# Substitutions in a nanobody designed against indole-3-glycerol-phosphate synthase

The target is indole-3-glycerol-phosphate synthase from Terriglobia.

Target sequence: MAALVEVHDGEELARAVDSGAEILGVNNRDLHTFRVSLDTSLRLAEAIPAGALRVSESGIHSADDIRLLRGAGYQAFLVGEHLMLAPDPAAALRELRT

Starting nanobody, numbered sequentially along the chain: DVQLVESGGGLVQAGGSLGLSCAASGTISSYNYMGWYRQAPGKQREMVATSNTDGRTYYADSAKGRFTISRDNAKNTVYLQMNSLKPEDTAVYYCNYYPEDYYSPGRHYWGQGTQVTVSS

All structures and changes in binding described here are computed, and none has been measured in the laboratory.

## Asn52→His, Tyr102→Gln, Pro105→Leu and His108→Arg

With these four substitutions, predicted affinity falls sharply, and the variant has no reliable binding pose. In the starting design, Asn52 of CDR2 grazes target Asp39. In CDR3, Tyr102 rests on target Arg35, Pro105 rests on target His61, and His108 packs against target Asp64 while hydrogen bonding to Asp65. Arginine might seem suited to those acids, but its effect cannot be separated from the others. The starting design remains the template, the best design so far and the basis for the next variant.

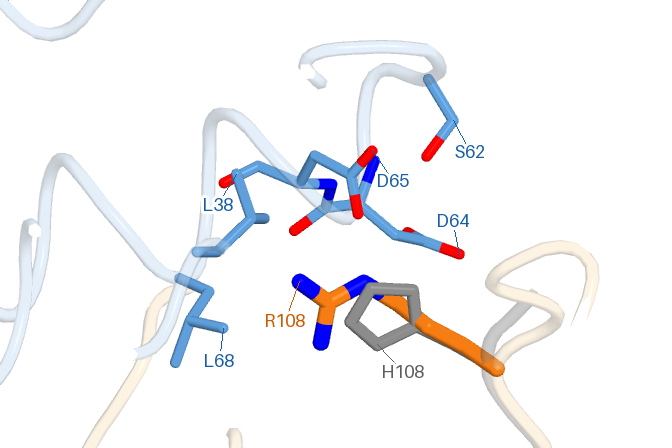
His108→Arg is overlaid on the template's pose near target Ser62, Asp64 and Asp65, with the old side chain gray, the new one orange and target residues blue. Throughout, dashed lines are the polar contacts of just the one model drawn; the discussion ignores those that don't recur across predictions.

## Tyr33→Phe and Pro105→Asn

This pair brings a predicted gain. In CDR1, Phe33 gives up the tyrosine's hydrogen bond to target Asp39 but still packs against Asp39 and Leu42. Asn105 trades proline's contact with target His61 for packing on Leu38 and a hydrogen bond to the backbone of Gly59.

Elsewhere, binder Tyr58 gains a hydrogen bond to target Asp39, perhaps compensating for the lost hydroxyl, and binder Arg45 settles against target Arg67. Neither substitution can be credited alone, and both enter the template.

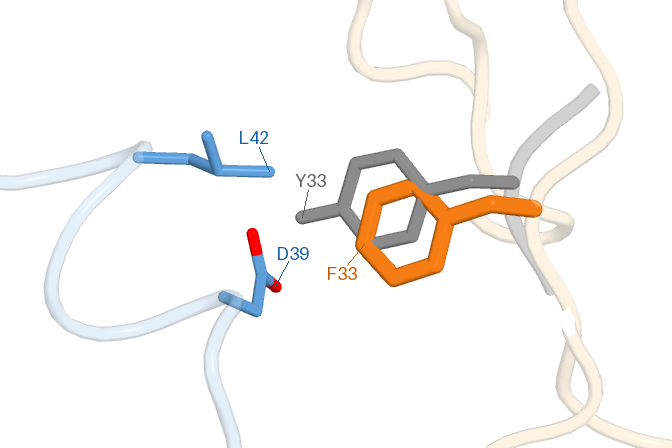
Tyr33→Phe is shown with target Asp39 and Leu42.

## Tyr58→Asn

Predicted affinity drops steeply, and no dependable pose emerges. The template's Tyr58, in CDR2, lays its ring on target Leu42 and hydrogen bonds to Asp39. The much shorter asparagine probably cannot do both jobs from this backbone position. Tyrosine stays.

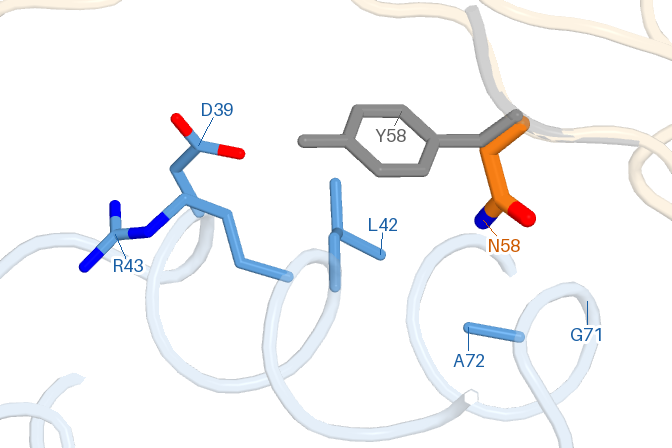
Tyr58→Asn is overlaid on the template's pose beside target Asp39, Leu42 and Arg43.

## Tyr58→His and Tyr59→Asp

The result is a large predicted loss, with the pose left uncertain. Histidine keeps a ring at position 58 but may lack the reach of tyrosine toward target Asp39 and Leu42. Aspartate puts a charge where Tyr59 of CDR2 only brushes target Gly71. Either could be responsible, and neither is kept.

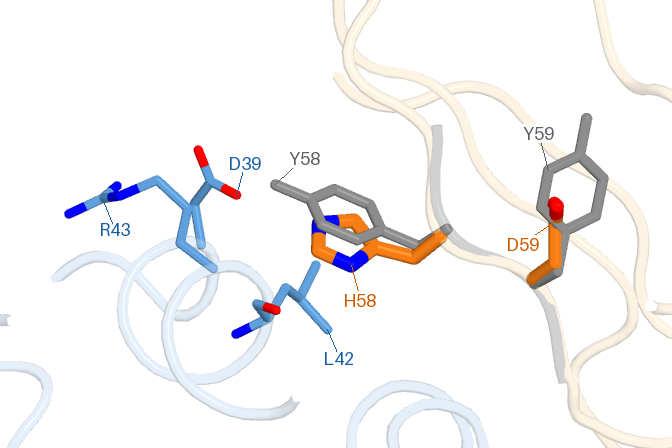
Tyr58→His and Tyr59→Asp are overlaid on the template's pose, with target Asp39, Leu42 and Arg43.

## Thr50→Phe

Predicted affinity is far lower for this variant. Thr50 of CDR2 makes slight contact with target Leu68, so a larger hydrophobic group could in principle improve the packing. The variant cannot be placed with confidence, however, which suggests that there is too little room for a phenyl ring. The template retains threonine.

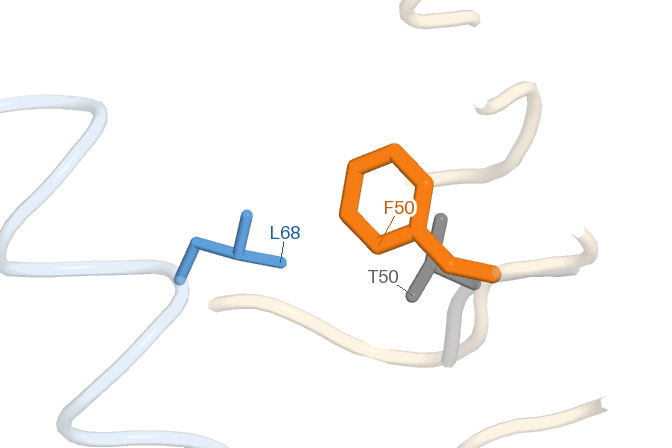
Thr50→Phe is shown with target Leu68.

## Tyr59→Phe and His108→Phe

Together these substitutions cause a steep fall in predicted affinity and leave no trustworthy pose. Tyr59 merely skims target Gly71, whereas His108 packs on target Asp64 and hydrogen bonds to Asp65. Phenylalanine cannot supply that bond and would face the acids with a nonpolar ring. Position 108 is thus the likelier cause, although this variant does not isolate it. Both are discarded.

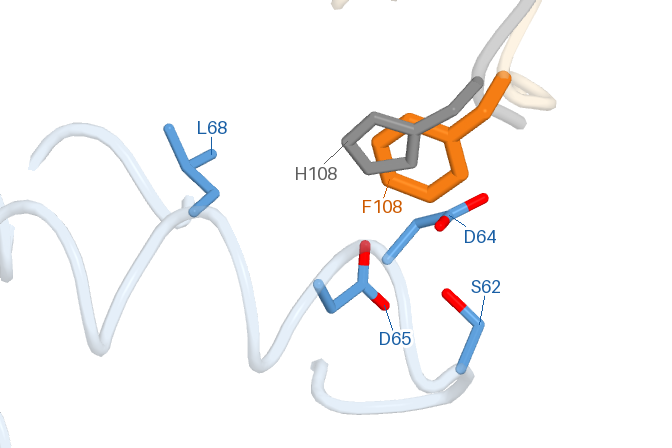
His108→Phe is overlaid on the template's pose among target Ser62, Asp64, Asp65 and Leu68.

## Tyr102→Pro

Predicted affinity rises. In the current template, Tyr102 only grazes target Arg35 and Val36, and the proline that replaces it makes no lasting contact with the target. The contacts therefore do not explain the gain. Proline restricts backbone rotation and may help hold CDR3 in a useful shape. Pro102 joins the template.

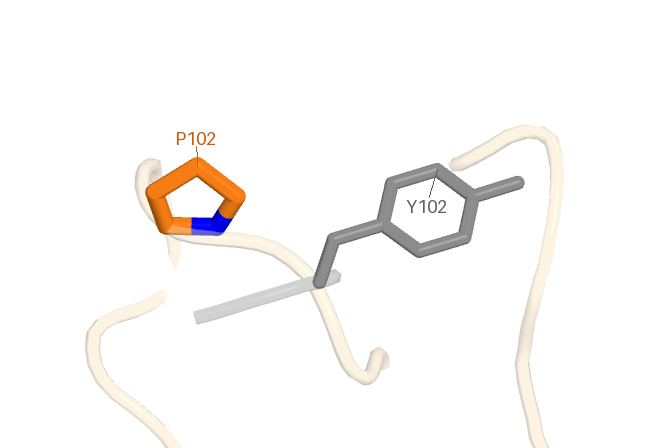
Tyr102→Pro is shown with the old binder overlaid on the new pose and no target residue near enough to draw.

## Tyr58→Asn with Pro102 in place

On the updated template, this substitution produces a large predicted loss. Tyr58 hydrogen bonds to target Asp39 and packs against Leu42 and Arg43, while Asn58 holds no stable contact. The pose shifts, and Glu100 in the binder's CDR3 loses its packing on target Ser37 and its hydrogen bond to the Leu38 backbone. Removing an anchor in one loop appears to unsettle another. The template is unchanged.

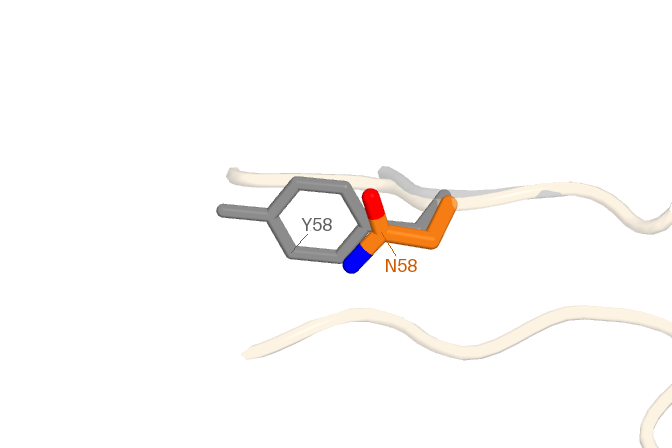
Tyr58→Asn is shown with the old binder overlaid on the new pose, without any target residue in drawing range.

## Phe33→Leu

Predicted affinity is lower with leucine. It still touches target Leu42 but loses the contact that phenylalanine makes with Asp39. Binder Tyr98 also comes off target Leu68, while binder Glu100 loses its hold on target Ser37 and Leu38 and lies near the like charge of Asp39. Hydrophobicity alone seems insufficient here, and a broad, flat ring may help seat the neighboring loop. Phe33 is retained.

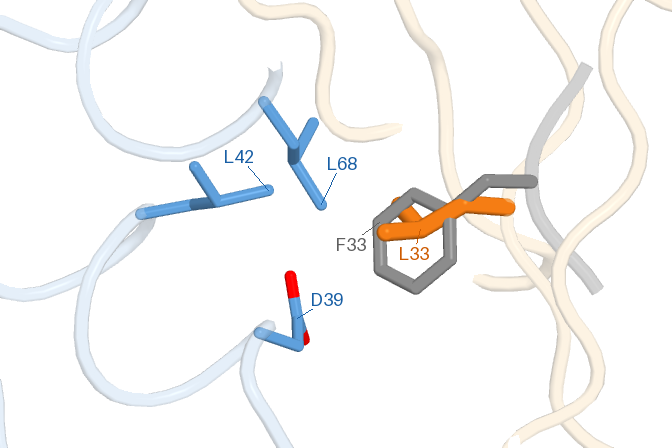
Phe33→Leu is shown with target Asp39, Leu42 and Leu68.

## Thr57→Ala, Tyr58→Asn, Pro99→Ser and Ser104→Gly

This combination raises predicted affinity. Asn58 gives up the tyrosine's contacts with target Asp39 and Arg43, but it hydrogen bonds to the backbone of Leu42 and packs against Leu42 and Ala72. In CDR3, where Ser104 had no steady partner, Gly104 uses its backbone to hydrogen bond with target His61 and with the backbone of Val36. Binder Pro102 also gains a main-chain hydrogen bond to target Val36. Positions 57 in CDR2 and 99 in CDR3 have no persistent target contact before or after.

Glycine can adopt backbone angles unfavorable to other residues, and removing Pro99 may free the loop further. A reseated CDR3 could explain why Asn58, harmful alone, now finds partners. The individual contributions are unresolved, and all four substitutions pass into the template.

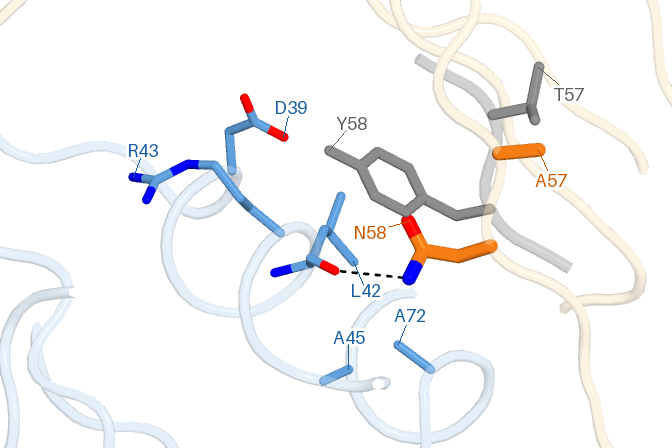
Tyr58→Asn and Thr57→Ala are shown with target Asp39, Leu42, Arg43, Ala45 and Ala72.

## Thr50→Glu and Asn52→His

A large predicted loss follows, and the pose becomes unreliable. Thr50 now packs against target Leu68, while Asn52 lightly touches target Asp39. Glutamate would bring extra length and a charge to a hydrophobic contact, and, like phenylalanine earlier, may not fit. Histidine could also crowd the interface, so the cause remains open. Neither is adopted.

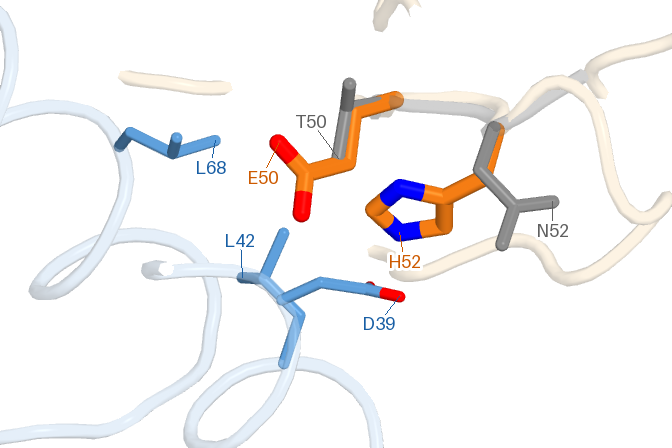
Thr50→Glu and Asn52→His are overlaid on the template's pose near target Asp39, Leu42 and Leu68.

## Thr53→Ser and His108→Asn

Predicted affinity falls a long way, with no convincing pose. Thr53 of CDR2 has no regular target contact, which directs suspicion toward His108 and its contacts with target Asp64 and Asp65. Asparagine can hydrogen bond but has no ring to pack. Arginine, phenylalanine and asparagine here all accompany large predicted losses, suggesting that histidine's shape and polarity both matter, though none is tested alone. The template stands.

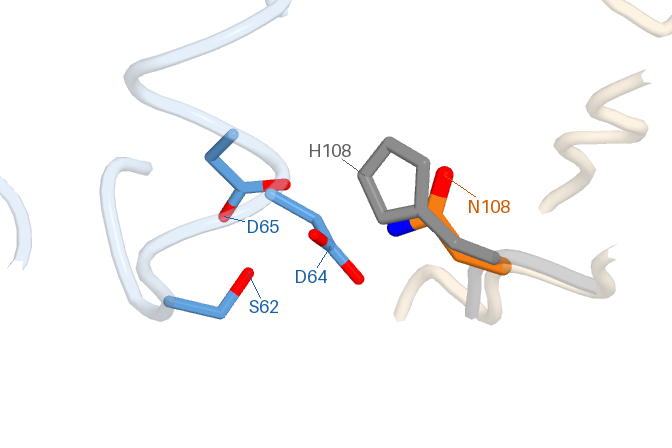
His108→Asn is overlaid on the template's pose beside target Ser62, Asp64 and Asp65.

## Phe33→Tyr, Asn58→Tyr, Ser99→Pro and Asn105→Pro

Restoring these four starting residues makes predicted affinity much lower. Tyr33 regains its hydrogen bond to target Asp39. Pro105 packs on target His61, which Asn105 now only brushes, and binder Tyr103 gains contact with target Arg35. Position 99 still has no steady partner.

Against these gains, Tyr58 keeps the packing on target Leu42 but lacks asparagine's backbone hydrogen bond and its contact with Ala72. Binder Arg56 loses a salt bridge to target Asp39, and binder Glu100 detaches from target Ser37 and Leu38. The lost interactions apparently outweigh the new ones, and the reversions are dropped.

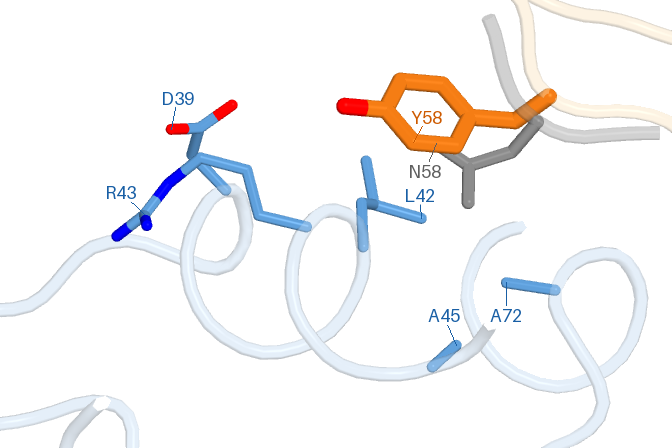
Asn58→Tyr is shown with target Asp39, Leu42, Arg43, Ala45 and Ala72.

## Tyr31→Glu

Predicted affinity is essentially unchanged. Tyr31 of CDR1 hydrogen bonds to target Asp39, whereas Glu31 makes no sustained contact. The bond seems dispensable, perhaps because other binder residues also engage Asp39 and the glutamate can point into solvent. The template keeps Tyr31.

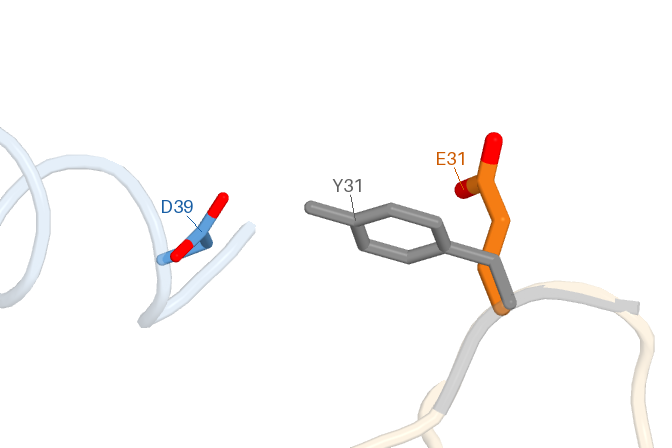
Tyr31→Glu is shown with target Asp39.

## Asn58→Asp

This small chemical change brings a large predicted loss, and no pose can be assigned with confidence. Asn58 packs against target Leu42 and Ala72 and hydrogen bonds to the Leu42 backbone. Aspartate is nearly the same size, but it cannot donate a side-chain hydrogen bond to a carbonyl, and its charge is probably costly to bury here. Asparagine stays.

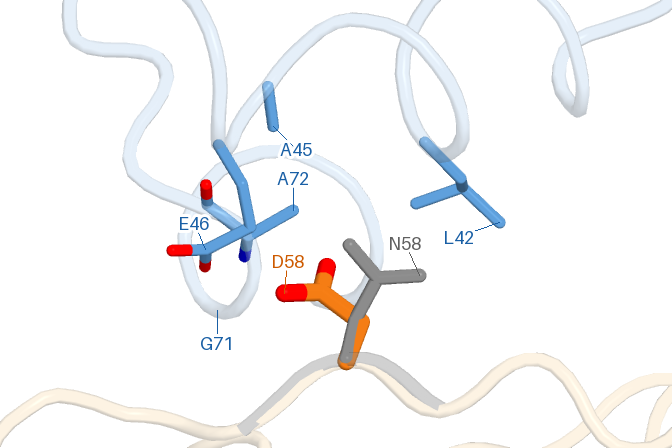
Asn58→Asp is overlaid on the template's pose among target Leu42, Ala45, Glu46, Gly71 and Ala72.

## Tyr59→Phe

Predicted affinity holds about level. Both rings make only glancing contact with target Gly71, so the hydroxyl appears to contribute little. This supports His108→Phe as the cause of the earlier paired loss, although the template has changed since then. Tyr59 is kept.

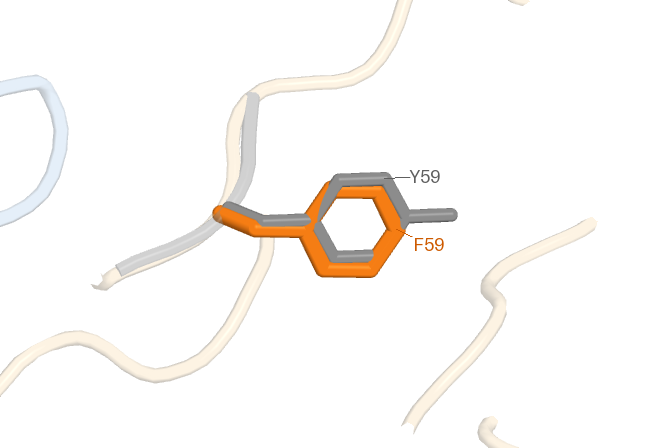
Tyr59→Phe is shown with no target residue close enough to draw.

## The resulting design and what the target favors

The best design carries Tyr33→Phe, Thr57→Ala, Tyr58→Asn, Pro99→Ser, Tyr102→Pro, Ser104→Gly and Pro105→Asn. Its predicted affinity is far higher than that of the starting nanobody, and its interface is modelled with confidence.

Final sequence: DVQLVESGGGLVQAGGSLGLSCAASGTISSYNFMGWYRQAPGKQREMVATSNTDGRANYADSAKGRFTISRDNAKNTVYLQMNSLKPEDTAVYYCNYYSEDPYGNGRHYWGQGTQVTVSS

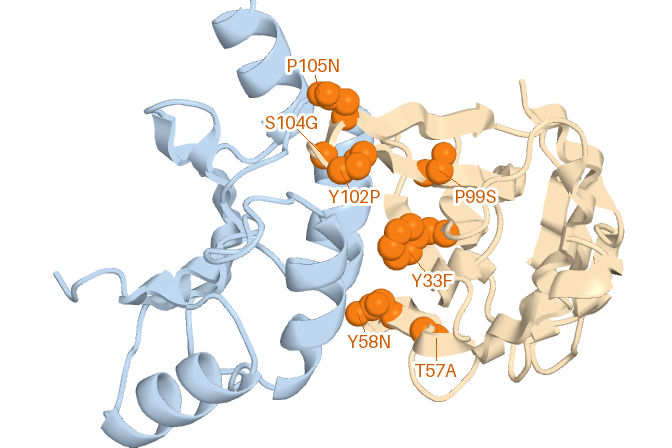
The whole final complex has the target in pale blue, the binder in pale orange and the side chains that differ from the start as orange spheres.

Around target Asp39 and Leu42, the predictions favor an aromatic ring at binder position 33, with Arg56 forming a salt bridge to Asp39. Position 58 depends on context: tyrosine is preferred in the earlier templates, while neutral asparagine fits against target Leu42 and Ala72 once the accompanying loop substitutions are present. Beside target Leu68, the small Thr50 is favored.

Along target Arg35 to Leu38, the predictions favor a CDR3 that binds through its backbone, with Pro102 and Gly104 bonded to target Val36 and Glu100 held at target Ser37 and Leu38. The acidic target pair Asp64 and Asp65 is best met by the polar ring of His108, alongside framework Trp110. Framework Tyr37, Gln44 and Met47 add contacts with target Arg67, Asp88 and Gly71, respectively, but their importance is untested.

Binder positions 31 and 59 tolerate the single substitutions tried. The predictions argue against leucine at 33, bulk at 50, a negative charge at 58 and, less certainly, replacing His108. They also disfavor changes that dislodge Glu100, even when new contacts appear elsewhere.